Scientist: How does an antibody grip a surface that mixes exposed greasy side chains with acidic ones and stretches of bare backbone? That is the problem posed by this site on a DUF4180 domain-containing protein from Actinomycetes.

The target sequence is: MADVLEERAGVPVLVCDPAGPPVATTEQALDLIGGAAWGGAQVVALPAERLDPSFFALGTRFAGDVMQKFVNYRLRLVVVGDISAHLAASGALRALVAESNRHEHIWFVPDLAALDARLAA

The starting Fv is: VH: EVQLLESGGGLVQPGGSLRLSCAASGISDISDYTMYWVRQAPGKGLEWIGSILGGGSSSTYYADSAKGRFTISRDNSKNTLYLQMNSLRAEDTAVYYCARTGDGRGPFMALWGQGTLVTVSS VL: DIQMTQSPSSLSASVGDRVTITCQASESVLSFLLAWYQQKPGKAPKLLIYRASTLQSGVPSRFSGSGSGTDFTLTISSLQPEDFATYYCQQLSSRSIGTATFGGGTKVEIK

Predicted starting complex, target first:
């Protein structure tokens, strides 16, 4: 199983396989960044189920560390999938997701169709 | 200006080993760039041998012809890419180039060294 | 496992001719992962065209690239004496990140 480079709505995207290795460290996030940069992708579409639960626990600082790496390499991170259980458990996460979705660096979307619609806008 | 210079080529017997080096000069950190080894046997076309990804990644990839015998590594403190070649065969005789991606994003081999000749012969 | 077949393997043409070189992939490849290189005898290859159709800096406008899917074309609109070289297409794999395949090359000789 492998992450795949695709062109979605005219944008080069690294579409990460839900069955791929977990992303629990910034080094594992850098492996995705390396593949995206190699392929000339502008966006990494990462299924939420690949992210270690610590990403959604904001006190761990893992989300901030990962987001900073994507900013440093000028890539957009898009977390794809249902995170409603995490949102229900954390008001801070709800605020982060709402704020992130108003900007261009990090998006949270329910599925790839929603990503496509947003890239086309 | 950035330059790549390969070294370490020479004559070796079948079954032997060589380590090729690719020194980058005139620049910043090579770890930001994907780097490649590409070879060309005499009178033949270009063959991609392997890659080491940039962007802080340590991931390496190899052509089937190289898997299990060749290893790519990078010493960022020396701005040098390496190709360790083991169990060499006559068909490994080629000019070996290193190459690097450009300053923009993308996988294209925008910068090339001049090559180093490896001859595998009894 | 994508194979790239270039045709012709060689050609002879006169200065001023329009020259077309083709590259066919064994399965569909993304245009933004396709490149063309020029190699003159005794020299390292030089990137000519990337993302199927974008000219690398310093490359004359007589070179152009086109195509999508499995079929890609390099065109030299008016062949010049300095264009005597071998040309290679290259795809970079969308499914096997980090991997690349060159075509077999096309040698262009001036009549």
């Amino acid at each position: 199983m492998a992450d795949v480079l695709e062109e979605r709505a005219g944008v080069p995207v690294l579409v990460c396989d839900p069955a791929g290795p977990p992303v629990a460290t910034t080094e594992q996030a850098l492996d995705l960044i390396g593949g995206a940069a190699w392929g000339g992708a502008q966006v990494v579409a990462l299924p939420a189920e690949r992210l270690d639960p610590s990403f959604f626990a904001l006190g761990t600082r893992f989300a901030g560390d990962v987001m900073q790496k994507f900013v440093n390499y000028r890539l957009r991170l898009v977390v794809v999938g249902d995170i409603s259980a995490h949102l229900a458990a954390s008001g801070a996460l709800r605020a982060l997701v709402a704020e992130s979705n108003r900007h261009e660096h990090i998006w949270f979307v329910p599925d790839l169709a929603a990503l496509d619609a947003r890239l086309a806008a | 200006e950035v330059q790549l210079l390969e070294s370490g080529g020479g004559l070796v017997q079948p079954g032997g080993s060589l380590r090729l080096s690719c020194a980058a000069s005139g620049i910043s950190d090579i770890s930001d760039y994907t780097m490649y080894w590409v070879r060309q046997a005499p009178g033949k076309g270009l063959e991609w041998i392997g890659s080491i990804l940039g962007g802080g990644s340590s991931s390496t990839y190899y052509a089937d012809s190289a898997k299990g015998r060749f290893t790519i590594s990078r010493d960022n403190s020396k701005n040098t890419l390496y190709l360790q070649m083991n169990s060499l065969r006559a068909e490994d005789t080629a000019v070996y180039y290193c190459a690097r991606t450009g300053d923009g994003r993308g996988p294209f081999m925008a910068l090339w060294g001049q090559g180093t000749l490896v001859t595998v012969s009894s | 496992d994508i194979q790239m077949t270039q045709s012709p393997s060689s050609l002879s043409a006169s200065v001023g001719d329009r020259v077309t070189i083709t590259c066919q992939a064994s399965e569909s490849v993304l245009s933004f992962l396709l490149a063309w290189y020029q190699q003159k005898p005794g020299k390292a290859p030089k990137l000519l065209i990337y993302r199927a159709s974008t000219l690398q800096s310093g490359v004359p406008s007589r070179f152009s690239g086109s195509g999508s899917g499995t079929d890609f074309t390099l065109t030299i609109s008016s062949l010049q004496p300095e264009d005597f070289a071998t040309y290679y297409c290259q795809q970079l794999s969308s499914r096997s990140i980090g991997t690349a395949t060159f075509g077999g090359g096309t040698k262009v000789e001036i009549k």

Colleague: All structures and binding effects here are computed, with no experimental measurements behind them. Numbering runs sequentially along each chain. Binder residues carry VH or VL, and unprefixed residues are the target's. The starting model places the antibody loops around W38 on a helix, with L5 on a strand and Y73 nearby.

Scientist: The first candidate is VH G54Y, in CDR-H2, where the glycine grazes G34. Does it damage the interface?

Colleague: Yes, predicted binding suffers badly, and no reliable binding geometry emerges. The loop may lack room for a ring here, or need glycine's flexibility.

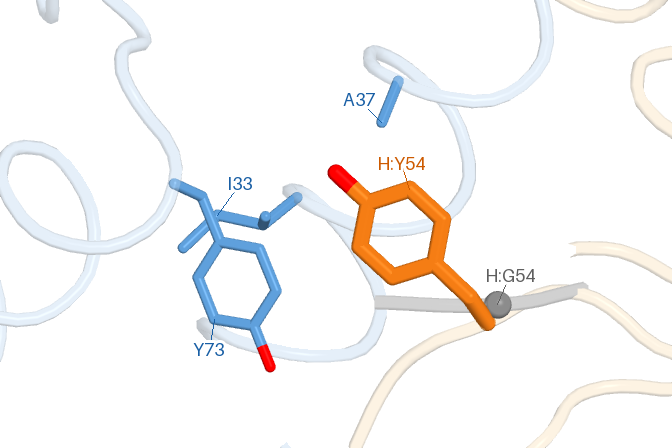
VH G54Y near target I33, A37 and Y73, with the old side chain gray, the new one orange and target residues blue. Only one of the repeated predictions is pictured each time, with dashes for its possible hydrogen bonds; the text follows the consensus of the predictions, so the two can differ.

Scientist: VH G56 lightly touches L30 and Y73. Is VH G56N predicted to improve on the working design?

Colleague: No, it is a large step backward, with no dependable placement on the target. Even a modest side chain may crowd this turn.

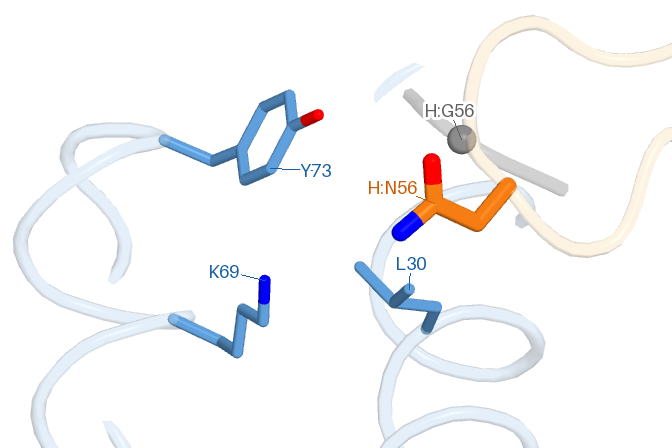
VH G56N near target L30, K69 and Y73.

Scientist: Next is VH G56E with VL F32L/I97V. Besides that same glycine, this changes VL F32, against P12, and VL I97, against L5, G35 and W38. What's the verdict?

Colleague: Unfavourable, with much weaker predicted binding and an uncertain complex. Replacing the glycine again could be enough, but the two smaller hydrophobic side chains might also cost packing.

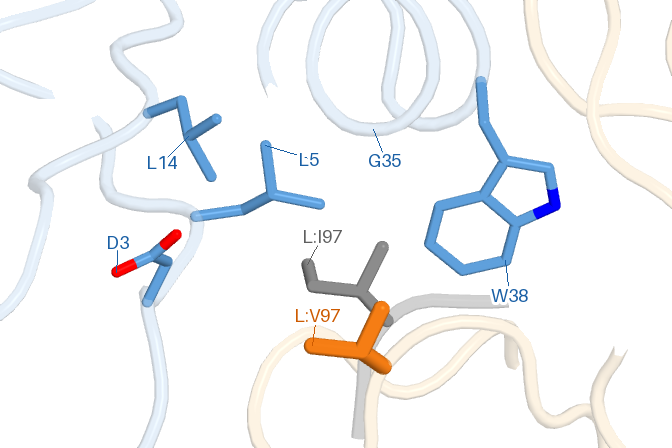
VL I97V near target L5, L14, G35 and W38.

Scientist: VH P107 in CDR-H3 rests on W38 and G39, VL R51 has no stable contact, and VL G98 brushes W38. Does VH P107M with VL R51I/G98I make the binder less effective?

Colleague: Yes, far less effective in the prediction, which cannot settle on an arrangement. A branched side chain might crowd W38 at VL position 98, though no single edit can be blamed.

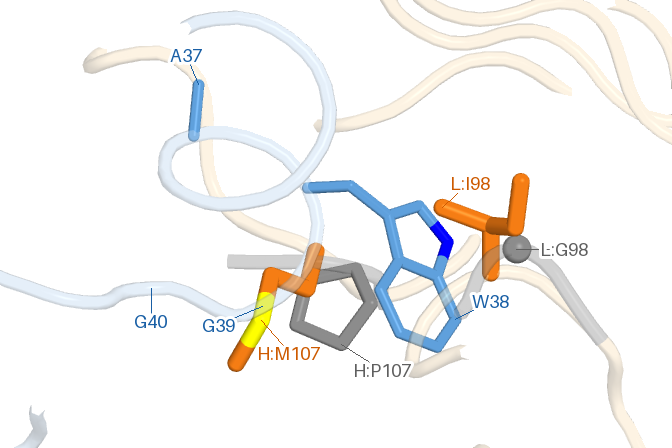
VH P107M and VL G98I near target A37, W38, G39 and G40.

Scientist: Does VH P107Q, replacing that proline over W38 and G39, harm the interface?

Colleague: No, it likely benefits binding greatly, and it joins the working design. The glutamine makes no lasting target contact, while VH Y36 gains packing on W38. Perhaps removing proline's backbone constraint lets the loop settle better; the contacts alone hardly explain so large a gain.

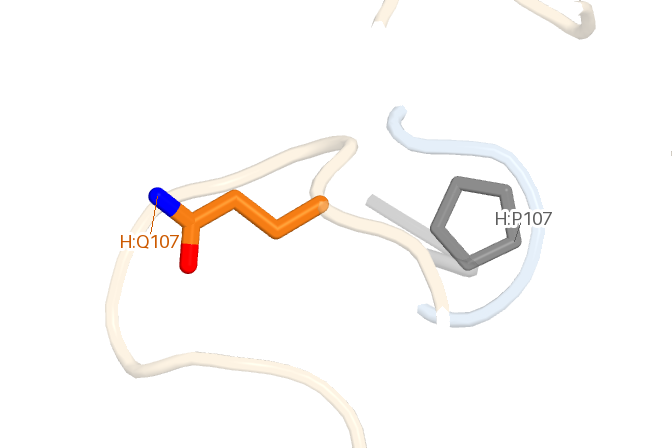
VH P107Q, with no target residue close enough to be drawn.

Scientist: VL L92 in CDR-L3 lies against W38. Is VL L92V expected to be an improvement?

Colleague: No, a major setback. Valine still reaches W38, and VH Q107 gains packing and a backbone hydrogen bond there. But VH Y36 loses its packing on W38, VL L33 leaves G39, and VH D32 loses a hydrogen bond to Y73. The shorter side chain seems to change how the tryptophan is seated.

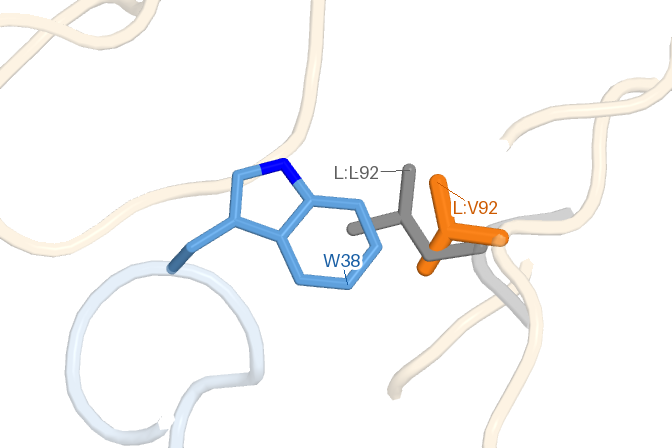
VL L92V beside target W38.

Scientist: VL L33 in CDR-L1 touches both L5 and G39. What's the verdict on VL L33G?

Colleague: Unfavourable: modelled binding falls sharply, and the binder finds no convincing position. Glycine probably removes a hydrophobic bridge between the target's strand and helix, and may loosen the loop.

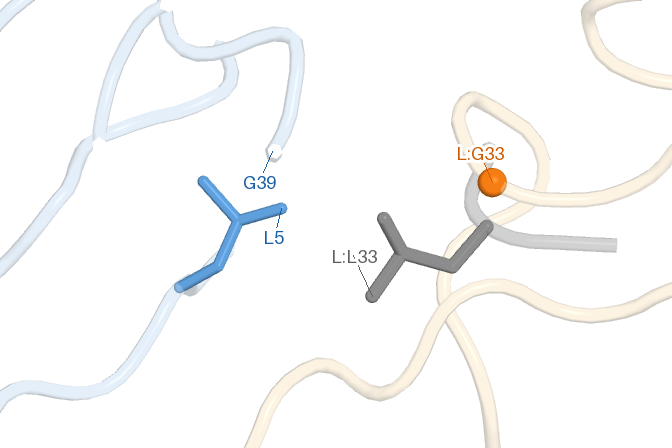
VL L33G near target L5 and G39.

Scientist: In the working design, VH R105 lies along G40, Q42 and L75 and hydrogen-bonds to the R74 backbone. VL F32 covers E6, E7 and P12, and VL G98 skims W38. Is the binder less effective with VH R105Y and VL F32Y/G98D?

Colleague: Yes, it is predicted to be much less effective, with no trustworthy docking. Burying an aspartate beside W38 could be costly, but the three effects are entangled.

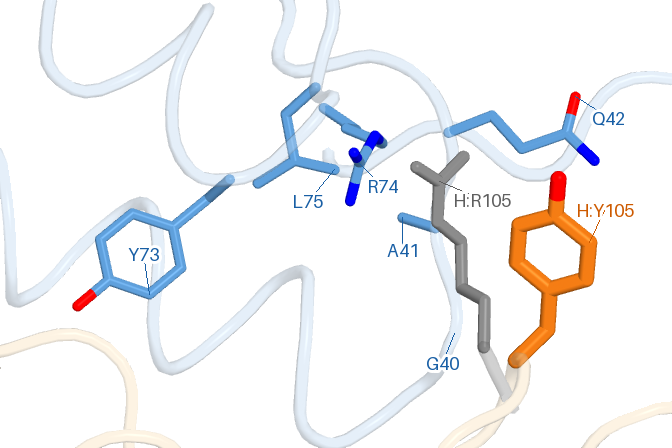
VH R105Y near target G40, Q42, Y73, R74 and L75.

Scientist: Does VH R105Y alone, replacing the arginine that holds the R74 backbone, damage the interface?

Colleague: No, binding likely benefits, and the edit is kept. The tyrosine only brushes A37 and Y73, while VL R95 gains packing on V4. Removing a positive charge near R74 may help. The previous loss therefore points to the VL edits, alone or in combination with this one.

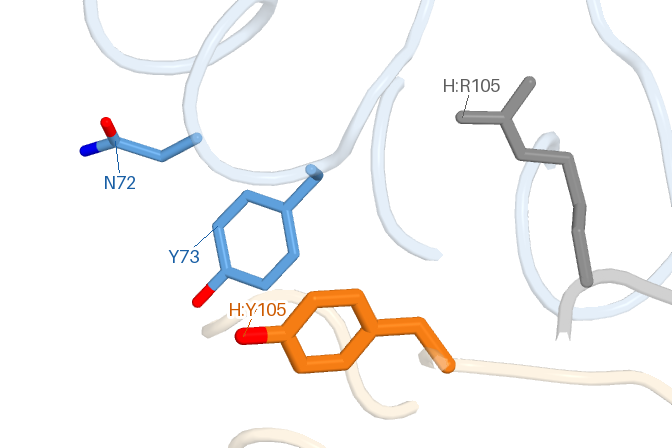
VH R105Y near target N72 and Y73.

Scientist: VH L53 sits against G34 and W38. Does the prediction put VH L53Y ahead of the working design?

Colleague: No, far behind. The tyrosine packs against W38 and Y73 and hydrogen-bonds to the Y73 backbone, but the binder sits differently. The ring probably cannot fit leucine's space, so its attractive contacts come at the expense of the wider fit.

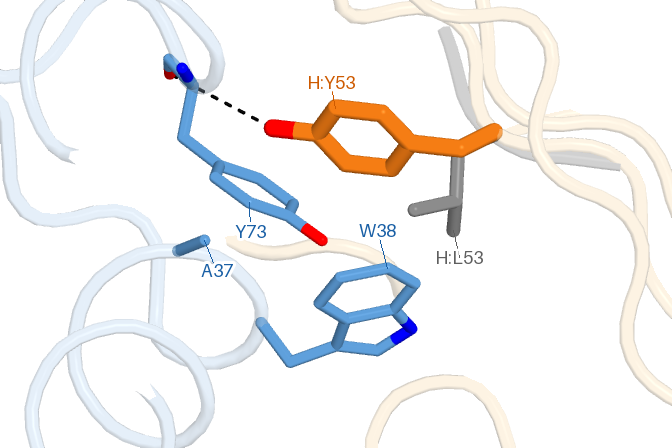
VH L53Y near target A37, W38 and Y73.

Scientist: VH T34 in CDR-H1 and VL S96 each graze W38, and VH S58 grazes D31. What's the verdict on VH T34Y/S58M with VL S96G?

Colleague: Unfavourable, with far weaker computed binding and no well-defined complex. A tyrosine could be too bulky beside W38, though either other edit may contribute.

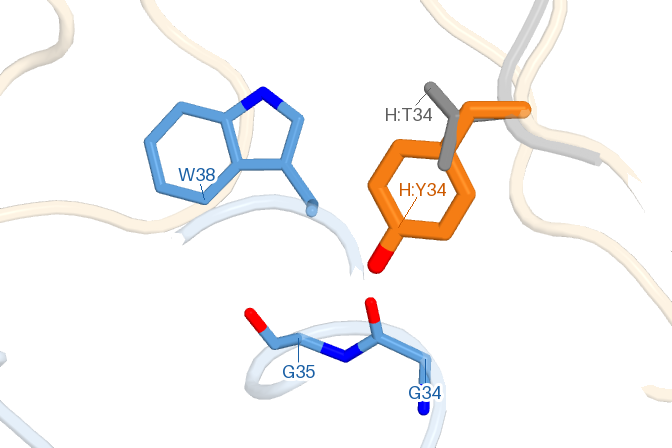
VH T34Y near target G34, G35 and W38.

Scientist: Now VH T34S/G55F with VL S96R. This revisits two of those light contacts with W38, plus VH G55, which skims L30, I33 and Y73. Does it make the binder less effective?

Colleague: No, it is predicted to be more effective, and all three edits carry forward. VH F55 packs on A37 and Y73, while VH S34 and VL R96 only graze W38. VH Y105 gains a hydrogen bond to the Y73 backbone, and VH G106 a backbone one with A37. The VH D32 bond to Y73 and VH L53's packing on G34 are lost. Covering a hydrophobic patch with phenylalanine is a plausible benefit, but this candidate doesn't isolate it.

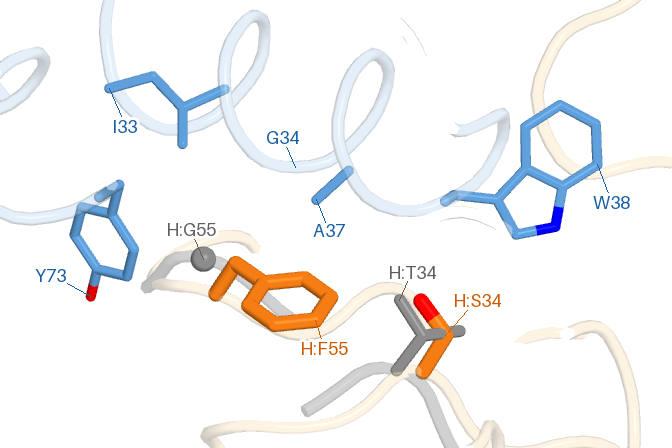
VH T34S/G55F near target I33, G34, A37, W38 and Y73.

Scientist: Back to VL L92, still against W38. Does VL L92S hurt the interface?

Colleague: Yes, binding likely suffers heavily. Serine keeps contact with W38, and VH L53 and VH Y105 pick up G34 and G40 respectively. However, VH Y105 loses its packing on A37 and Y73 and its hydrogen bond. As with valine, shortening this leucine appears to disturb contacts across in VH.

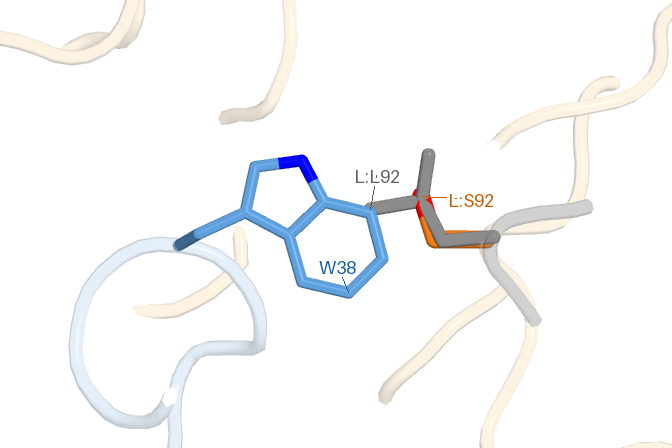
VL L92S beside target W38.

Scientist: VH S34 makes only slight contact with W38. Is reverting it, VH S34T, a predicted improvement?

Colleague: No, the two are roughly equal, so serine stays. Threonine touches W38 just as lightly, and VL F32 loses its packing on E7. The earlier gain therefore probably comes from VH G55F, VL S96R or both.

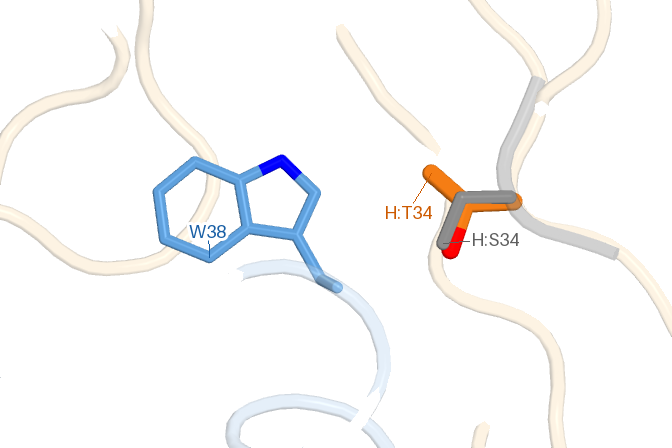
VH S34T beside target W38.

Scientist: VH F55 covers A37 and Y73, VL I97 lies against L5, L14 and W38, and VL G98 brushes W38. What's the verdict on VH F55W with VL I97G/G98R?

Colleague: Unfavourable: predicted binding drops steeply, and the placement is unreliable. Losing isoleucine's hydrophobic packing is a likely cost, but either larger side chain could also clash.

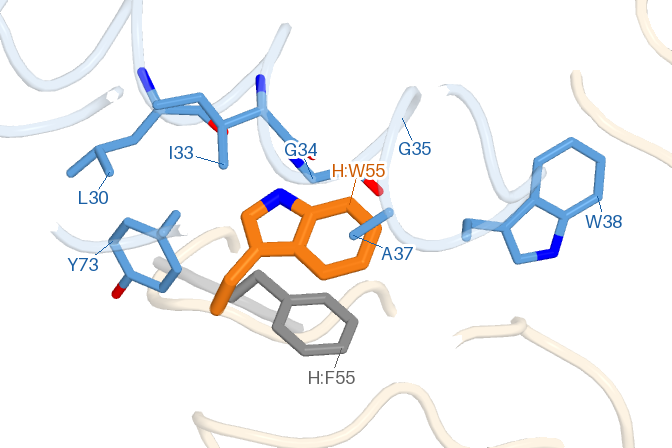
VH F55W near target I33, G34, A37, W38 and Y73.

Scientist: Which design comes out best overall?

Colleague: The one carrying VH T34S/G55F/R105Y/P107Q and VL S96R. It is predicted to bind far better than the start, with a confidently modelled interface.

Its sequence is: VH: EVQLLESGGGLVQPGGSLRLSCAASGISDISDYSMYWVRQAPGKGLEWIGSILGFGSSSTYYADSAKGRFTISRDNSKNTLYLQMNSLRAEDTAVYYCARTGDGYGQFMALWGQGTLVTVSS VL: DIQMTQSPSSLSASVGDRVTITCQASESVLSFLLAWYQQKPGKAPKLLIYRASTLQSGVPSRFSGSGSGTDFTLTISSLQPEDFATYYCQQLSSRRIGTATFGGGTKVEIK

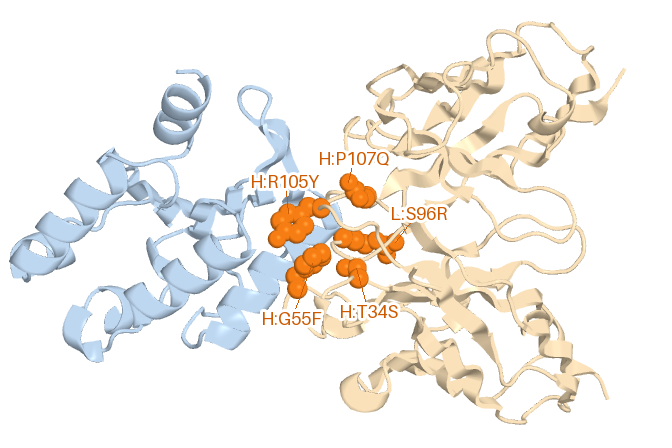
The final complex, with the target pale blue, the binder pale orange and side chains that differ from the start as orange spheres.

Scientist: So what does this target want from a binder?

Colleague: The predictions favor a close hydrophobic fit around W38, made by VH L53, VL L92, VL I97 and VH Y36, which also hydrogen-bonds to it. On the strand side, they favor nonpolar VL L33 and VL I97 against L5, with VL F32 spanning L5, E6, E7 and P12. Over A37 and Y73, the best model places two aromatic rings, VH F55 and VH Y105. Hydrogen bonds mostly use the target's backbone: VL S94 to L5, VH G106 to A37 and VH Y105 to Y73, with VH S57 also bonding to D31.

Glutamine is favored over proline at VH position 107, and serine or threonine serves at VH position 34. The predictions argue against shortening VL L92 or VL L33, putting tyrosine in place of VH L53 or VH G54, and replacing VH G56. VL G98 is also safest left alone, although it is only ever changed alongside other edits.